The target was a DUF3887 domain-containing protein from Pseudoalteromonas, possibly just one domain of it.

Target sequence: MKQLSLNLAALGFLVTSSVAYADYTAELEIDRMQDTPFKECSDYTFRQVMNNFFTELTWDYLTSDWGRNYINIDGYVEEEGEKFDFLLQYEVKSDGTFEFNAMEFLGKAKDDSFIIMMLDKICYHSTSD

Starting nanobody, numbered sequentially along the chain like the target: QVQLVESGGGLVQAGGSLRLSCVVSGSNFSTDSLGWYRQAPGKQRELVAAILISGSLYYVDSVKGRFTISKDNAKKTVYLQMNSLKPEDTADYFCNLLGGFLNEPPVWGQGTQVTVSS

A model of the two together, with the target as the first chain:
């Protein structure tokens, strides 16, 4: 947890660089991912396909206990008045690429067949509009 | 109520070929993602090949270049052409719809056994 959320700009340029750098890095990495072509339909970016398919999107950057970096994409699909919660997790690789790591549906980890189908569905929804 | 009937399995020598068929009833078929799975004794069922609603094809690495999935919407039938068969391809083969959007229990057919002798 960031110890200090105060902006120290009023105290000159000496902001606690670890705090400010970490927040800045997270925002930059999320923005860069959002502008990255979606692998399953590379004519569209992550921003486009996720906004087209899901509602109430939340993007979070996190670092695991083992030092690996991830971006979580939380979203909902609404059908017949019910919300269905999805979580997609990508690893931020050291070469700057984003690698799919996991998917949860209603809080439960999903297997490869569900993941393959859902990533295709996310893409198809954007191409069929 | 989805029903799946697999056929076309059998005993074949390594390097041989088989074509599996699966008739699907009780679904819209043309708007479904369809796949072939296999399960060897003592192992978990694994996805081998799929044809997605986009028309994109998936193959597990161990079968790429040897297996071909296809379908016939009019017959509501999905096929798996298996060439250059290896003993490690020995398994029960099942077709199914790829993952449900809602948490509905999967329905499986009886499967069709493929045995590849060395």
């Amino acid at each position: 947890m960031k110890q200090l959320s105060l902006n120290l700009a009023a105290l000159g340029f000496l902001v606690t660089s670890s705090v400010a750098y970490a927040d800045y890095t997270a925002e930059l990495e999320i923005d860069r991912m959002q502008d990255t072509p979606f692998k399953e339909c590379s004519d569209y970016t992550f921003r486009q396909v996720m906004n087209n398919f899901f509602t109430e999107l939340t993007w979070d950057y996190l670092t695991s206990d083992w030092g690996r970096n991830y971006i979580n994409i939380d979203g909902y699909v609404e059908e017949e008045g019910e919300k269905f919660d999805f979580l997609l997790q990508y690893e931020v690789k050291s070469d700057g690429t984003f690698e799919f790591n996991a998917m949860e549906f209603l809080g439960k980890a999903k297997d490869d067949s569900f993941i393959i189908m859902m990533l295709d569905k996310i893409c198809y929804h954007s191409t069929s509009d | 109520q989805v029903q799946l009937v697999e056929s076309g399995g059998g005993l074949v020598q390594a390097g041989g070929s088989l074509r599996l068929s699966c008739v699907v009833s009780g679904s819209n078929f043309s708007t479904d993602s369809l796949g072939w799975y296999r399960q060897a004794p003592g192992k978990q069922r694994e996805l081998v090949a799929a044809i997605l609603i986009s028309g994109s094809l998936y193959y597990v690495d161990s079968v790429k270049g040897r297996f071909t999935i296809s379908k016939d919407n009019a017959k509501k039938t999905v096929y798996l052409q298996m060439n250059s068969l290896k003993p490690e391809d020995t398994a029960d083969y099942f077709c199914n719809l790829l993952g449900g959007f809602l948490n509905e229990p999967p329905v499986w057919g009886q499967g069709t056994q493929v045995t590849v002798s060395s």

All structures and binding outcomes described here came from computer prediction, not from measurement.

The first candidate paired I53Q in the binder's CDR2 with L102F in its CDR3, and computed binding stayed about level. I53 had rested against target Y124. Glutamine kept that contact and added hydrogen bonds to target K121 and, through the backbone, D120. F102 retained leucine's contact with target F84 and also reached E79, while binder F101 picked up target F53. The extra contacts brought no net gain, and the starting design remained the baseline.

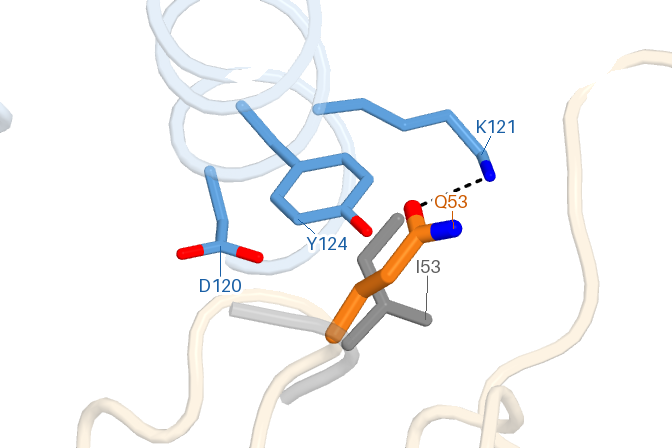
I53Q beside target D120, K121 and Y124, with the old side chain in gray, the new one in orange and target residues in blue. Each close-up shows one of several predicted models, with close polar atoms joined by dashes; the text goes by what most predictions agree on, which may be fewer bonds.

The swap L102Y was predicted to weaken binding. Leucine had lain against target F84, but with tyrosine the binder could not be placed reliably, so no new contacts were available to explain the decline.

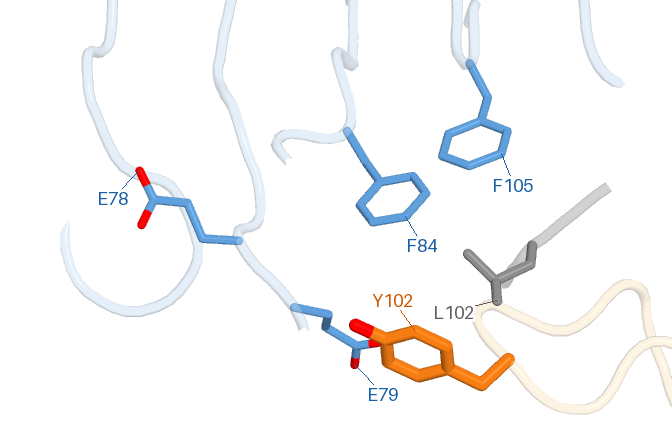
L102Y superimposed on the earlier pose, near target E79, F84 and F105.

Computed binding went down when I53V was combined with S54K. Binder S54 had hydrogen-bonded to target D120 through both side chain and backbone, next to the contact between I53 and target Y124. The candidate had no dependable pose, and neither swap could be blamed individually.

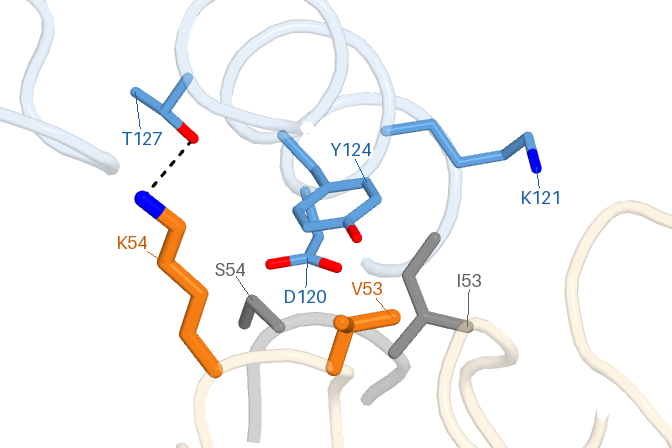
S54K and I53V near target D120, K121 and Y124.

L102F on its own was inferior by the score. Replacing the leucine that met target F84 left the binder's position uncertain. Since the same swap had been neutral alongside I53Q, the glutamine's polar contacts may have offset a cost at position 102.

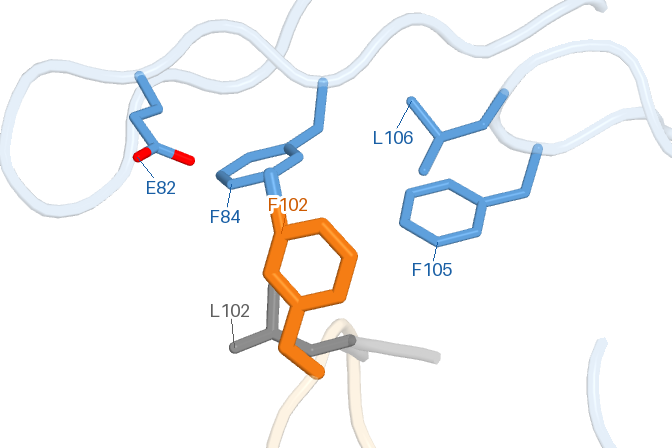
L102F with target F84, F105 and L106.

With L98T in CDR3, computed binding fell. L98 had made a nonpolar contact with M117 on the target's helix, and the threonine candidate yielded no trustworthy pose. A shorter, more polar side chain probably fitted less well against the methionine.

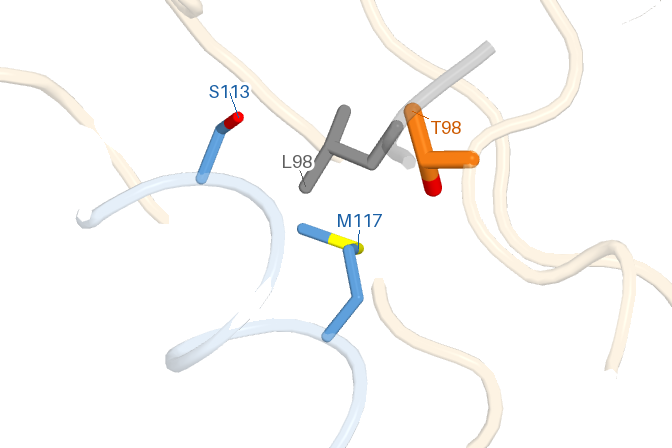
L98T next to target S113 and M117.

The next candidate carried S54I and was predicted to bind more weakly. Isoleucine has no hydroxyl with which to repeat serine's hydrogen bond to target D120, and it would put a bulky hydrocarbon beside that carboxylate. This may explain why no convincing complex emerged.

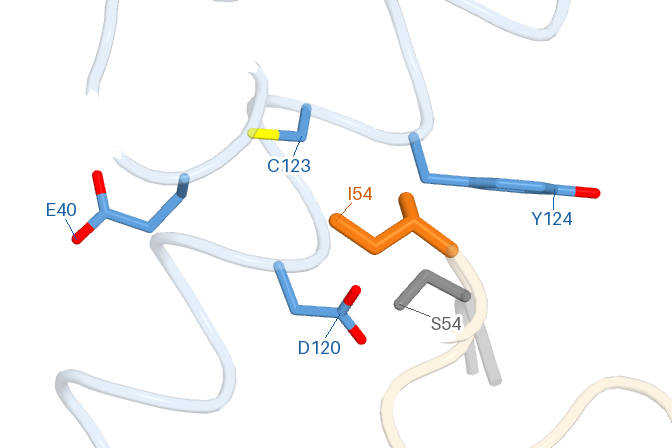
S54I among target E40, D120, C123 and Y124.

L102D lowered computed binding. A charged aspartate is a poor substitute for leucine against the ring of target F84, although the pose was too uncertain to confirm that explanation. The baseline was still the starting design.

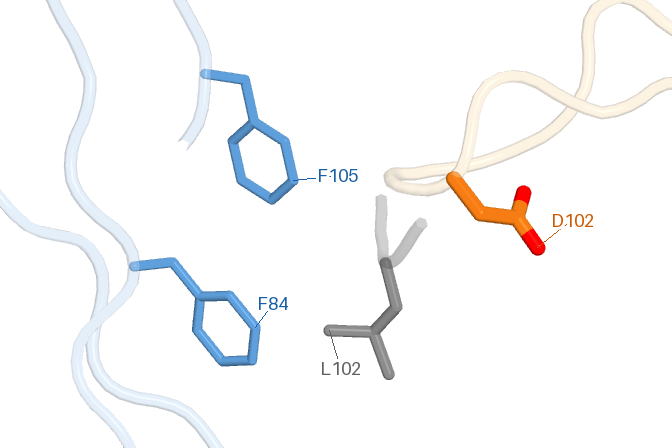
L102D near target F84 and F105.

The swap I53E was predicted to strengthen binding. Where isoleucine had only leaned on target Y124, glutamate kept that contact, formed a salt bridge with target K121 and made a backbone hydrogen bond to D120. Its methylene groups could lie along the ring while its charged tip met the lysine, which likely accounted for the gain. This candidate became the baseline.

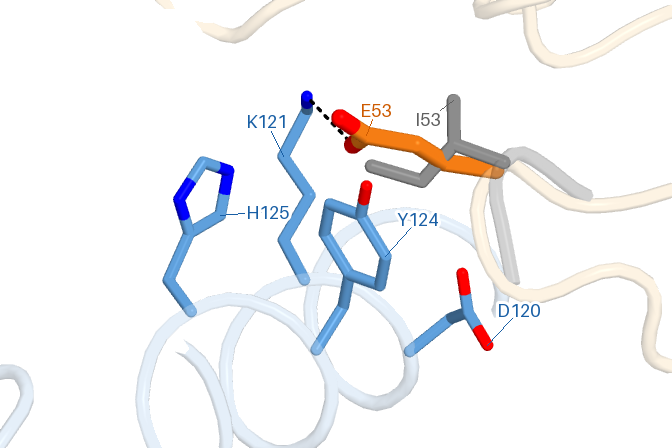
I53E with target D120, K121, Y124 and H125.

Computed binding dropped with S54G. In the new baseline, S54 touched target Y124 as well as bonding twice to D120, whereas the glycine candidate had no reliable pose. Glycine adds no bulk, so the result suggested that the serine side chain itself was contributing.

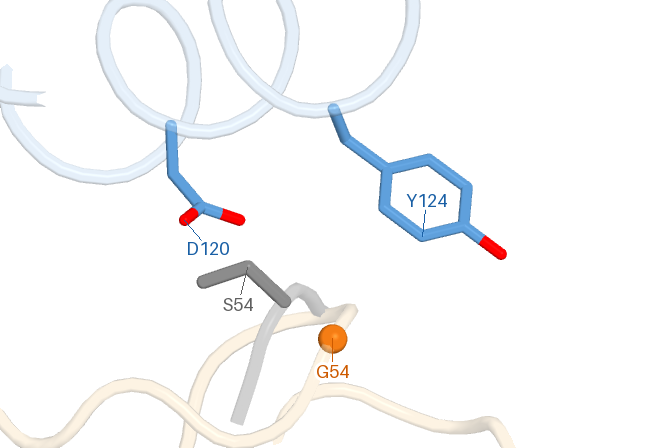
S54G beside target D120 and Y124.

S54K, this time alone, was far inferior by the score, and the binder's placement was unresolved. Lysine might seem a natural partner for target D120, but it is probably too long to reproduce serine's close hydrogen bond beside Y124. Opposite charge was not enough.

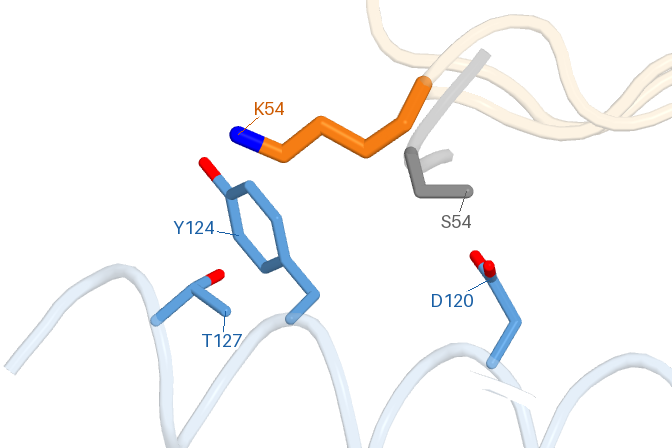
S54K near target D120, Y124 and T127.

Together, the CDR2 swaps L52F and S54T sent computed binding sharply down. L52 had nestled against target I116 and D120, close to the hydrogen bonds made by S54. Threonine keeps a hydroxyl, but both swaps add bulk and may have crowded the helix. Without a credible pose or separate tests, their effects could not be told apart.

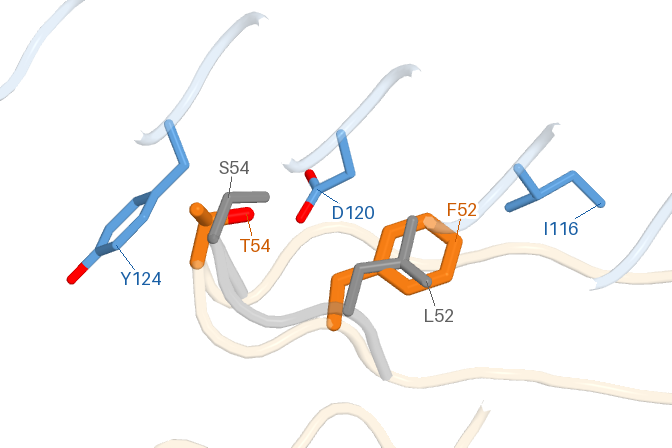
L52F and S54T overlaid on the earlier pose, with target I116, D120 and Y124.

Computed binding went up when S56K in CDR2 was joined with L102W in CDR3. S56 had only grazed target D120, while the longer lysine donated a hydrogen bond to the backbone of E40 in a target loop. Tryptophan met target E79 and F84, as leucine had in the baseline, and the pose shifted. The gain could have come from the new bond, the broader ring or both, and both swaps were carried forward.

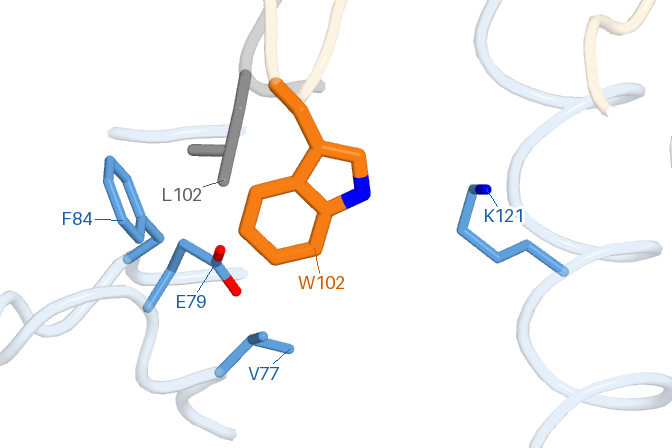
L102W among target V77, E79, F84 and K121.

The pair S54K and L98F was predicted to weaken binding greatly. It replaced the serine bonded to target D120 and the leucine lying on target M117, and no clear pose was found. S54K had already been very costly alone, so little could be learned about phenylalanine at 98.

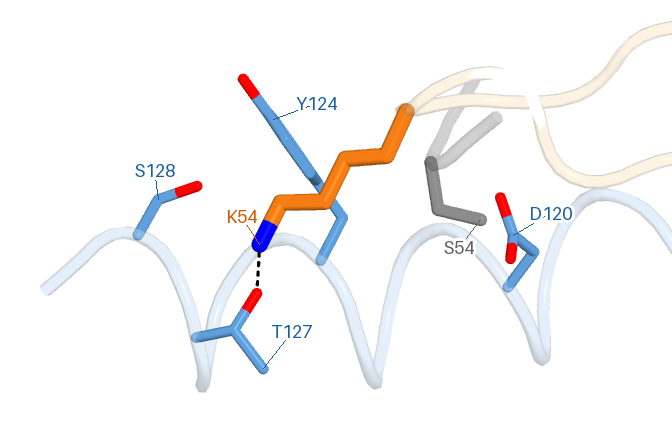
S54K with target D120, Y124, T127 and S128.

A candidate with E53Y and F101M was far inferior by the score. Tyrosine kept the backbone bond to target D120 and lay against K121 and Y124, but it lost the K121 salt bridge, along with a hydrogen bond and packing that the baseline's glutamate made with target H125. In CDR3, methionine retained phenylalanine's contacts with target F86, F105 and M118 but not V77. The lost charge pair was a plausible cause, though neither swap was isolated.

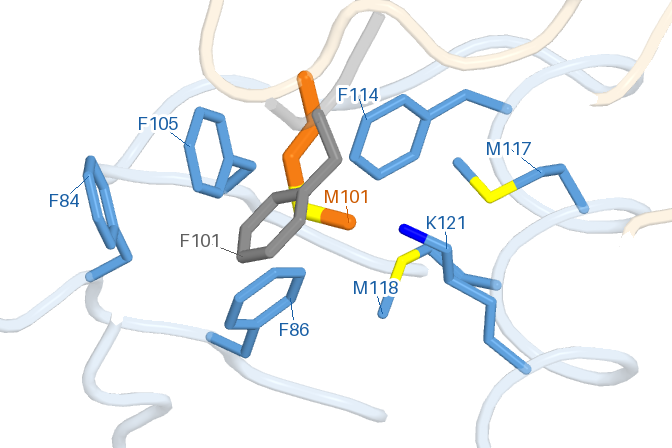
F101M amid target F86, F105, F114, M117 and M118.

Y58F in CDR2 left computed binding essentially unchanged. Either ring sat against target I116, suggesting that the hydroxyl mattered little. The baseline kept its tyrosine.

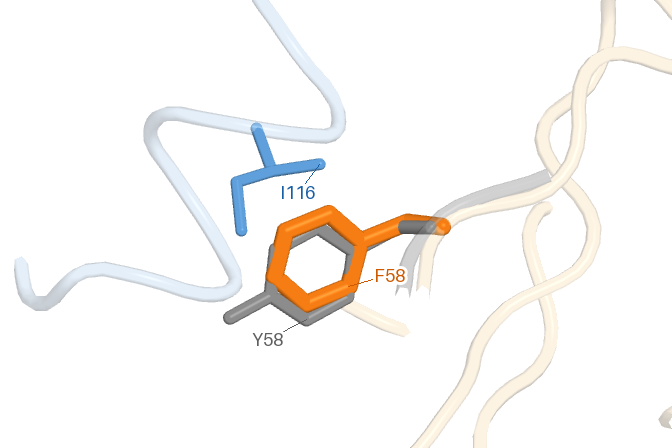
Y58F beside target I116.

The swap F101N raised computed binding. Phenylalanine had contacted target V77, F86, F105 and M118, yet asparagine made no lasting contact at all. Instead the pose shifted. Binder W102 left target F84, gained F114 and formed a backbone hydrogen bond to target K110, while framework Y37 came to rest on target S113. Removing one large ring apparently let its neighbor settle more favorably into the hydrophobic patch. The candidate became the baseline.

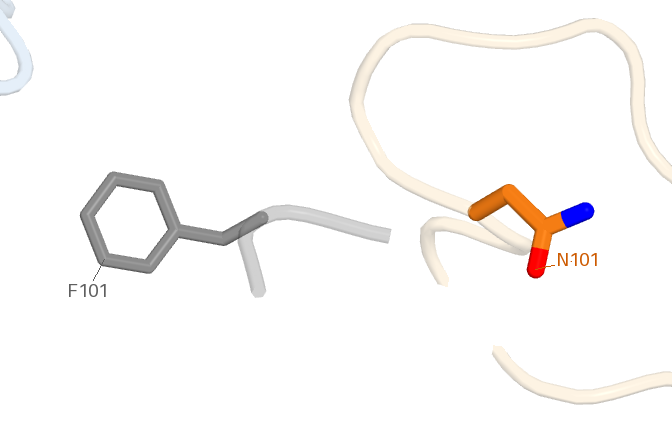
F101N, with the old binder superimposed on the new pose and no target residue near enough to draw.

Restoring two original residues, through E53I and W102L, was predicted to weaken binding by a wide margin. Isoleucine kept target D120 and Y124 but gave up K121 and H125, and binder S54 lost touch with Y124. W102 had spanned target F105, F114, M117, M118 and K121, whereas leucine reached only F86, F105 and F114 and lacked the bond to K110. Binder N103 gained a contact with target F84, but both loops had lost important-looking interactions, and either could have driven the fall.

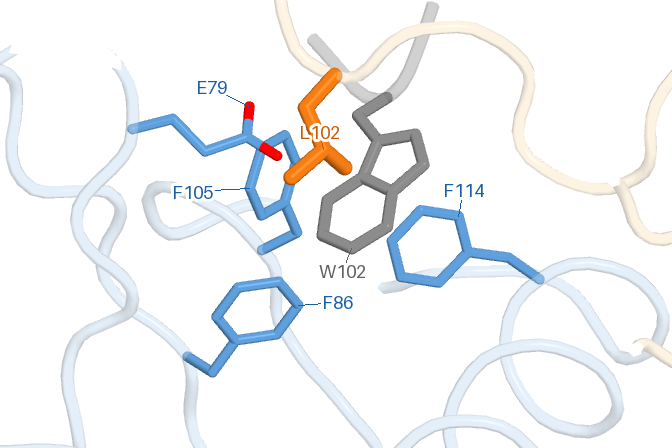
W102L near target E79, F86, F105 and F114, with the old binder superimposed on the new pose.

S33F in CDR1 was inferior by the score. Serine had touched target M117, while the larger phenylalanine met K121 instead. Binder W102 lost both its M117 contact and its bond to target K110, suggesting that the added ring had disturbed the tryptophan's seating. The swap was not kept.

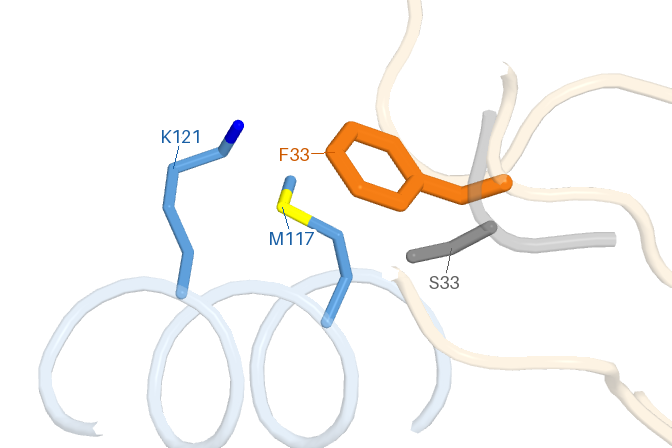
S33F with target M117 and K121.

The best design overall carried I53E, S56K, F101N and L102W. It was far superior to the start by the score, although its predicted interface was only moderately certain.

Final sequence: QVQLVESGGGLVQAGGSLRLSCVVSGSNFSTDSLGWYRQAPGKQRELVAAILESGKLYYVDSVKGRFTISKDNAKKTVYLQMNSLKPEDTADYFCNLLGGNWNEPPVWGQGTQVTVSS

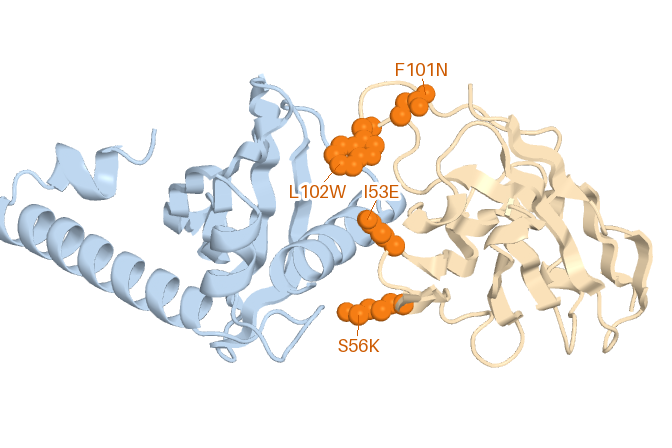
The final complex, with the target in pale blue, the binder in pale orange and the changed side chains as orange spheres.

The predictions favored a binder that covered the target's helical surface from S113 to H125, matching its chemistry along the way. At the polar end, they favored glutamate at binder position 53, paired with target K121 and H125, and serine at 54, bonded to target D120. Every candidate that replaced this serine had lower computed binding. Lysine at binder 56 reached the backbone of target E40, though its benefit was never isolated.

Along the nonpolar stretch, the favored design placed leucines at binder 52 and 98 against target I116 and M117, respectively, with tyrosine or phenylalanine at 58 also meeting I116. Framework Y37 and L47 covered target S113. Tryptophan at binder 102 spread across target F105, F114, M117 and M118, with the smaller asparagine preferred to phenylalanine at 101, and binder N103 hydrogen-bonded to target K108. The predictions disfavored threonine at binder 98, a bulky ring at 33, and aspartate, tyrosine or phenylalanine as lone swaps at 102 in the starting design.